User: The target is an HxlR family transcriptional regulator from Actinomycetospora cinnamomea: MHYVVGDAQCGGFQRVLEFIGRRWAGAVLLAGAEGARRFTQYRNLVPGISDRMLAQRLKELEAYGLLRREVVPSTPVLIRYTPSPNGQELIRALQPLIAWSARRLEQEPQGDDCRCAAAPSAPRDS

The starting minibinder is: GSLSELESILSDLLEEEDDEDSVAGSAAEFLKAWKKKKKPTRLARKIANFQIVMALILKALRQ

The two are predicted to dock like this:
């Protein structure tokens, strides 16, 4: 295990991104980070998702370790899905990439139609 | 403006993505449902932006 840490780390990074890149996975996780706990709260915060898909994604996110399923022993029983510490760290780790992408989009409007930039004078635009 | 910008980016991503199981697909469904409500919330925008950024990141990783 620890003798092939480099390969495991590369595969783990790509696996995490591919998982969160599945349809609805990131949206559900983010809804949890923003306060959703019960099924109906997730459904309300993620318009467009079907009940079947939401149930599947919550189960997958729990199995992956990004959400924590909590059974509140009440009558009737209450089930909550809360971001785990790993889930919260993943959301935080993605924030710089989101900021970088937004900043890049802000710069890209200056270089409209950059498809003809095959012979570019890119330094001039900066 | 920023909803229009997100729709433009998503349109480009969907033309290159034919996979309905991708985050680009869920972003499209999310934006459709969001527009029907007519009242953008900060959270709805955050969720839409997150999905689109994830689609951009995954596109870059496939290179």
């Amino acid at each position: 295990m620890h003798y092939v840490v480099g390969d495991a780390q590369c595969g783990g990074f790509q696996r995490v991104l591919e998982f969160i890149g599945r349809r609805w996975a990131g949206a559900v996780l983010l809804a949890g980070a923003e306060g959703a706990r019960r099924f109906t709260q997730y459904r309300n915060l993620v318009p467009g998702i079907s009940d079947r898909m939401l149930a599947q994604r919550l189960k997958e996110l729990e199995a992956y370790g990004l959400l924590r399923r909590e059974v509140v022993p009440s009558t009737p029983v209450l089930i909550r899905y809360t971001p785990s510490p790993n889930g919260q760290e993943l959301i935080r780790a993605l924030q710089p990439l989101i900021a970088w992408s937004a900043r890049r989009l802000e710069q890209e409007p200056q270089g409209d139609d950059c498809r003809c930039a095959a012979a570019p004078s890119a330094p001039r635009d900066s | 403006g920023s909803l229009s910008e997100l729709e433009s980016i998503l349109s480009d991503l969907l033309e290159e993505e034919d996979d309905e199981d991708s985050v680009a697909g869920s972003a499209a469904e999310f934006l459709k449902a969001w527009k029907k409500k007519k009242k953008p919330t900060r959270l709805a925008r955050k969720i839409a932006n997150f999905q689109i950024v994830m689609a951009l990141i995954l596109k870059a990783l496939r290179q």

Where do they meet?

Model: Binder helix 3 lies across a largely hydrophobic surface that includes target A27, L30, L94 and I98. Helix 2 and the preceding loop meet target G21, R23, W24 and P47. All structures and binding outcomes here are computed, with no experiment behind them. Each mutant is built on and compared with the incumbent, the best design so far.

User: What do E20→M and F50→I do?

Model: Binder E20 grazes target R23, while F50 rests against target G26, L30, L94 and I98. Predicted affinity decreases. No reliable pose emerges, but isoleucine may fill that patch less fully than the ring.

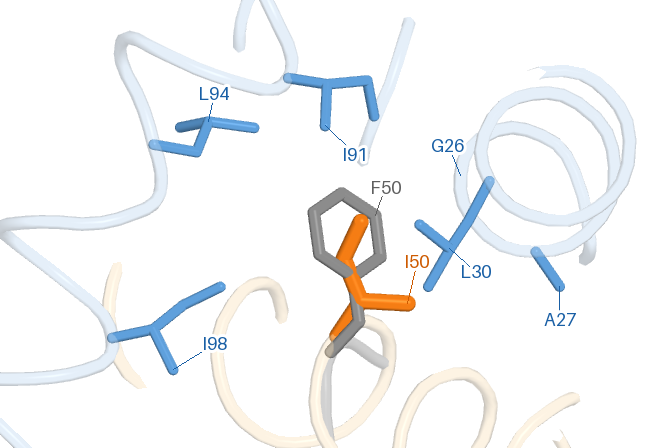
F50→I overlaid on the earlier pose near target L30, L94 and I98, with the old side chain gray, the new one orange and target residues blue. These views use one predicted model apiece and draw its polar contacts as dashes; the discussion ignores those that don't recur across predictions.

User: How about D21→E, I47→V and Q51→W?

Model: Binder D21 shares a backbone hydrogen bond with target R23, I47 touches target A27 and L30, and Q51 also meets A27. The trio is expected to reduce affinity. The binder's placement is uncertain; tryptophan may be too bulky here.

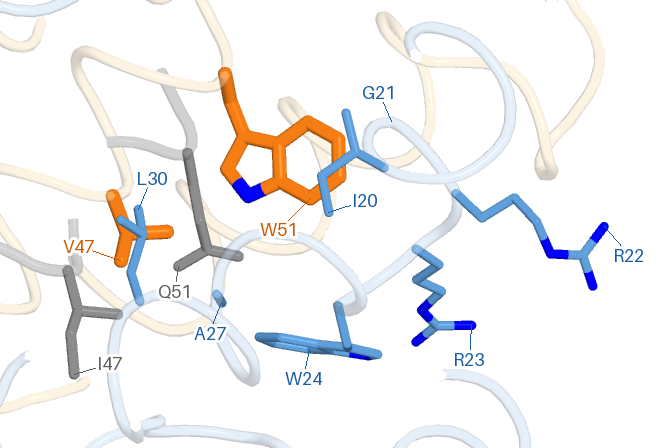
Q51→W and I47→V near target W24, A27 and L30.

User: And A33→V with F50→R?

Model: Binder A33 touches target P47, and F50 covers the hydrophobic patch. This pair is predicted to destabilize the complex. There is no trustworthy pose, though burying a charge among leucines is plausibly costly.

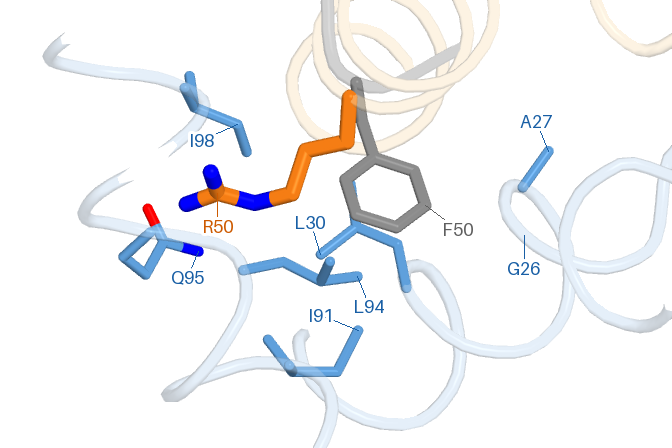
F50→R overlaid on the earlier pose near target L30, L94 and I98.

User: What about E29→A and Q51→I?

Model: Binder E29 lies against target W24, and Q51 against target A27. Predicted affinity decreases, and the new contacts are unresolved. Alanine may give up useful contact with W24.

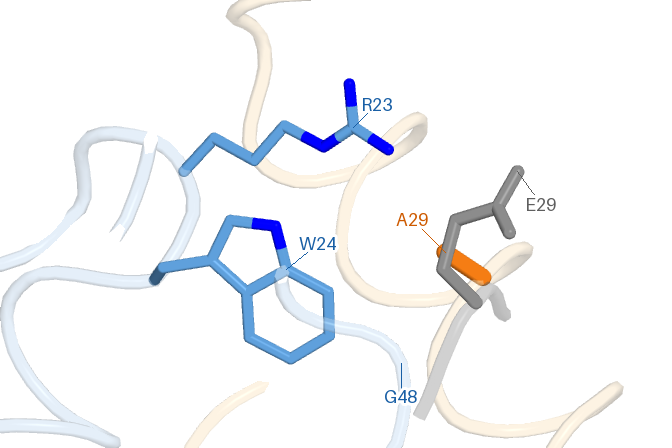
E29→A near target R23 and W24.

User: I47→E with V53→I?

Model: Binder I47 contacts target A27 and L30, while V53 contacts target I98 and S101. These edits are expected to reduce affinity. Without a dependable pose, one guess is that glutamate suits its nonpolar neighbours poorly.

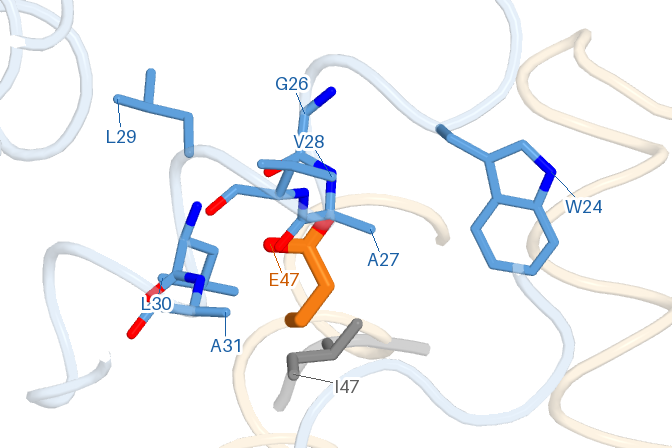
I47→E overlaid on the earlier pose near target A27 and L30.

User: What happens with S26→T and L43→D?

Model: Binder S26 nestles against target R23 and W24, hydrogen-bonding to the W24 backbone, and L43 touches target E34 and L45. The mutant is predicted to destabilize the complex, so the starting design remains the incumbent. The geometry is unclear, but aspartate could repel E34.

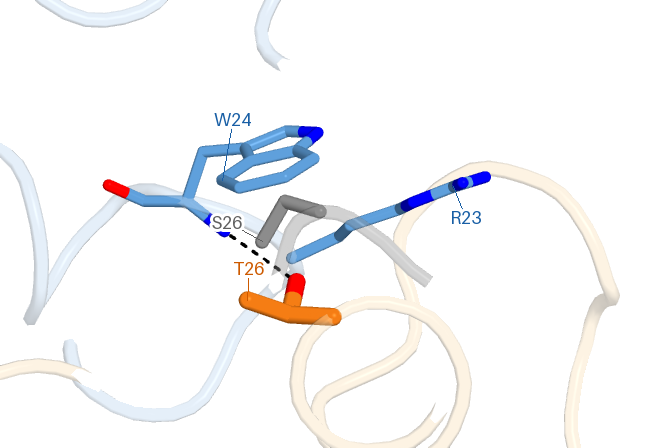
S26→T beside target R23 and W24.

User: And I52→V with V53→G?

Model: Binder I52 has no consistent target contact, and V53 sits against target I98 and S101. Predicted affinity increases, making this the incumbent. V52 now meets target L105, while G53 only brushes I98 and S101. Smaller residues may let the helices sit closer, although neither edit is tested alone.

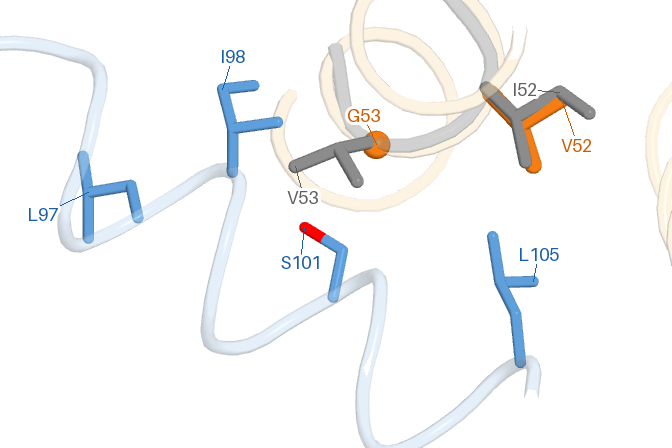
V53→G and I52→V near target I98, S101 and L105.

User: What do S26→M and K37→Y do?

Model: Binder S26 bonds to the backbone of target W24, and K37 touches target P47. Predicted affinity decreases sharply, with no credible pose. Methionine lacks serine's hydroxyl, and both it and the earlier threonine are larger, so this spot may be cramped.

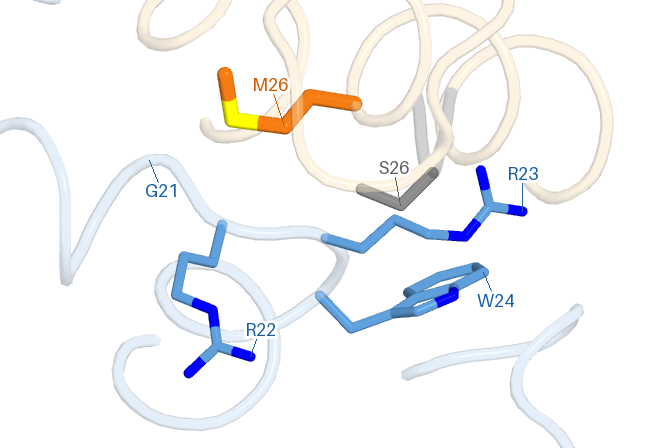
S26→M overlaid on the earlier pose near target R23 and W24.

User: How about E5→F with F50→R?

Model: Binder E5 skims target L105 and E106, and F50 contacts target G26, L30, I91, L94 and I98. The pair is expected to reduce affinity greatly. No pose is reliable, but both mutants carrying R50 lose ground, which suggests a penalty for buried charge.

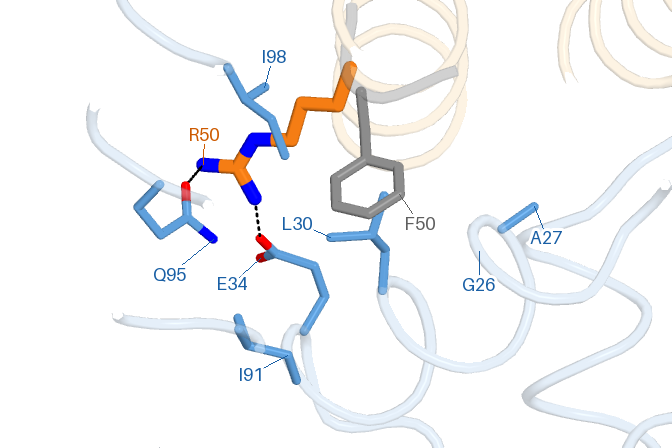
F50→R near target L30, I91 and I98.

User: E5→R, G25→H and N49→Y?

Model: Binder E5 skims target L105 and E106, G25 grazes target R23, and N49 touches target A102. Together the edits are predicted to stabilize the complex, and all are kept. R5 forms a salt bridge with target E108 and a hydrogen bond to the L105 backbone. Y49 spreads over A102, L105 and E106, hydrogen-bonding to E106, while H25 still only grazes R23. These gains apparently outweigh a lost backbone hydrogen bond between binder E20 and target R23.

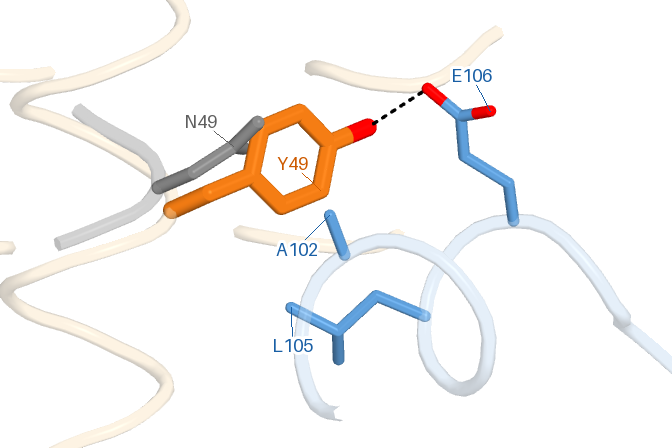
N49→Y near target A102, L105 and E106.

User: What about S2→E and I9→T?

Model: Binder S2 has no lasting target contact, and I9 leans on target L105. Predicted affinity increases, and both edits carry forward. T9 still meets L105, binder G53 gains a backbone hydrogen bond to target S101, and binder K37 leaves target P47. E2 lies near the like-charged target E106, so the edited residues' own contacts don't explain the gain.

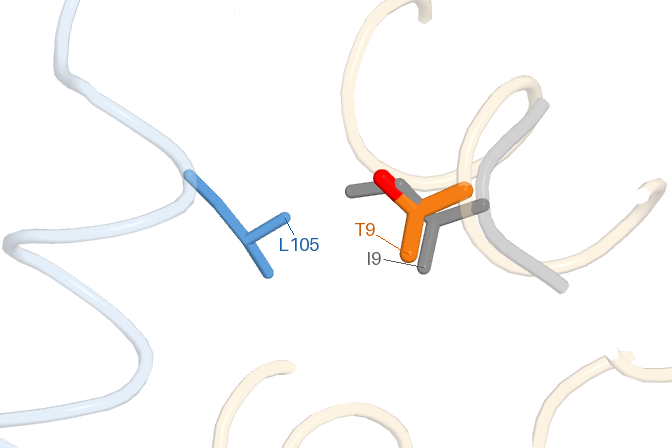
I9→T beside target L105.

User: And L43→R with F50→L?

Model: Binder L43 touches target L30, E34 and L45, while F50 reaches target I20, G26, L30, L94 and I98. This mutant is predicted to destabilize the complex, so the incumbent stands. R43 hydrogen-bonds to the E34 backbone but loses L30, and L50 no longer reaches I20. Thinner hydrophobic packing may be responsible, despite contacts gained elsewhere.

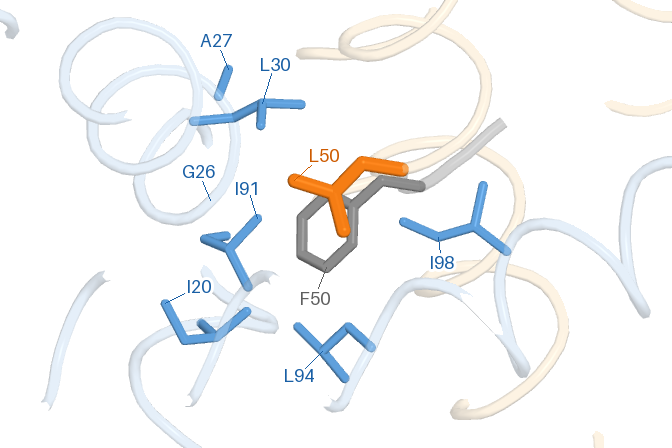
F50→L near target I20, L30, L94 and I98.

User: G1→S with L56→M?

Model: Binder G1 has no regular target partner, and L56 rests on target W100. The edits are expected to enhance affinity and join the incumbent. M56 touches both W100 and target R104, while S1 just brushes target Q110. Methionine's longer, flexible side chain probably helps.

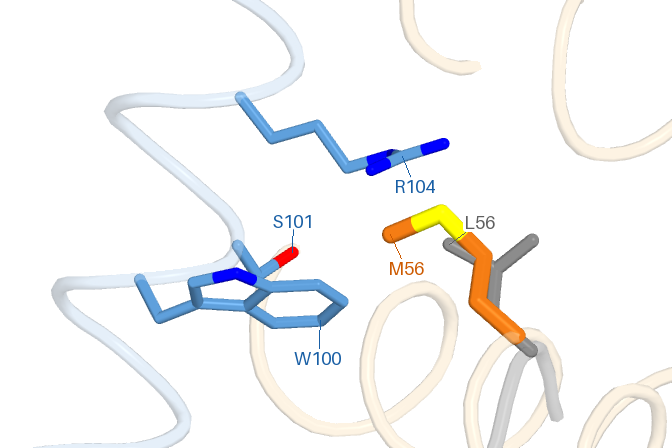
L56→M near target W100 and R104.

User: What happens with D21→T, S22→D and K46→F?

Model: Binder D21 now forms salt bridges with target R22 and R57, besides its backbone bond to R23. S22 skims target G21 through R23, and K46 pairs with target E34. Predicted affinity decreases steeply. T21 loses steady contact, D22 remains marginal, and F46 trades the salt bridge for packing against target L30, Q95 and I98. Losing those charge pairs is a likely cause.

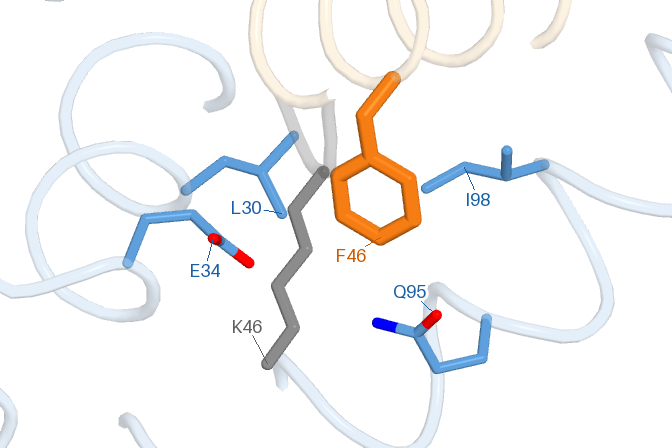
K46→F near target L30, E34, Q95 and I98.

User: How about K37→S and K38→G?

Model: In the incumbent, binder K37 again touches target P47, while K38 has no stable target contact. Predicted affinity is essentially unchanged, and the edits are not kept. Neither new residue engages the target, suggesting that K37's contact matters little.

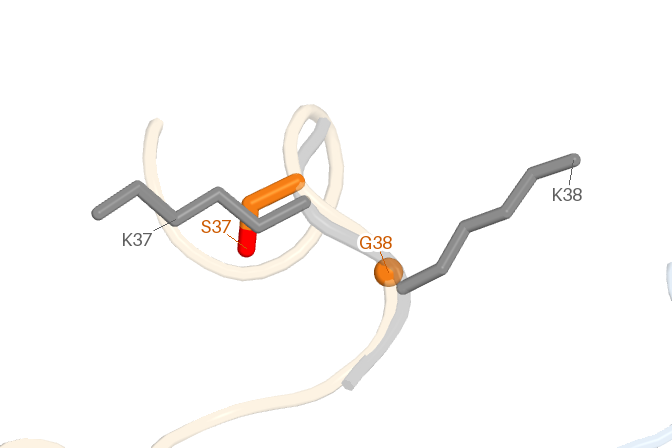
K37→S and K38→G, with the old binder overlaid on the new pose and no target residue near enough to draw.

User: And T9→A, L10→A and F30→A?

Model: Binder T9 touches target L105, L10 has no persistent target contact, and F30 lies against target W24 and P47. The combination is predicted to stabilize the complex and becomes the incumbent. A9 only grazes L105, A10 stays clear, and A30 retains W24. Binder E29 gains a hydrogen bond to W24, I47 shifts from target L30 to V46, and D21 swaps its salt bridge with target R22 for packing. Less bulk may let the binder reseat, but no single edit can take the credit.

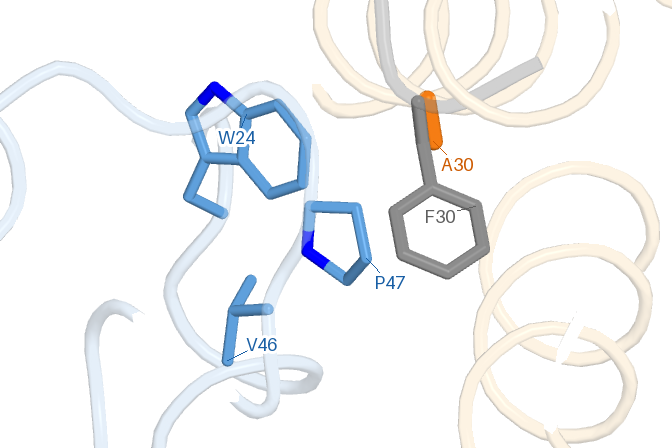
F30→A near target W24, V46 and P47.

User: Which design is best overall?

Model: This incumbent, which has a confidently modelled interface and far higher predicted affinity than the start: SELSRLESAASDLLEEEDDEDSVAHSAAEALKAWKKKKKPTRLARKIAYFQVGMAMILKALRQ

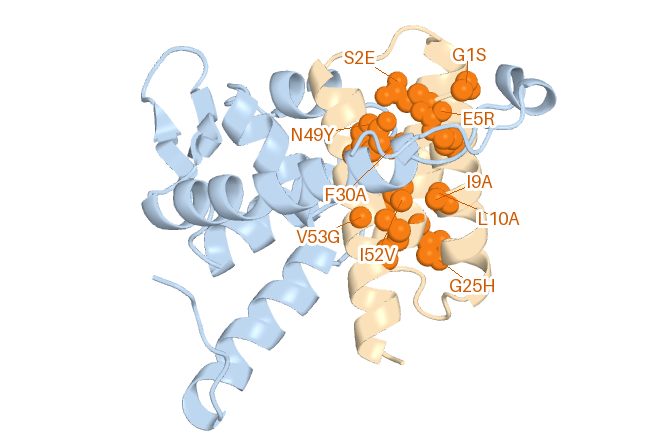
The final complex, with the target pale blue, the binder pale orange and side chains that differ from the start as orange spheres.

User: What does this target want from a binder?

Model: The predictions favor a hydrophobic face on binder helix 3, with aromatic F50 over target L30, L94 and I98, supported by aliphatic L43 and I47. They also favor tiny G53 opposite target S101, with Y49, V52 and M56 covering the stretch from target W100 to L105. Small binder residues S26 and A30 suit target W24.

Around this core, complementary charges are favored: binder D21 with target R57, E29 with target R23, K46 with target E34, and R5 near target E108.

Because the edits come in groups, rules for single positions are inferences. They point to avoiding charge at binder positions 43, 47 and 50, a smaller side chain at 50, extra bulk at 26, and loss of the charges at 21 and 46.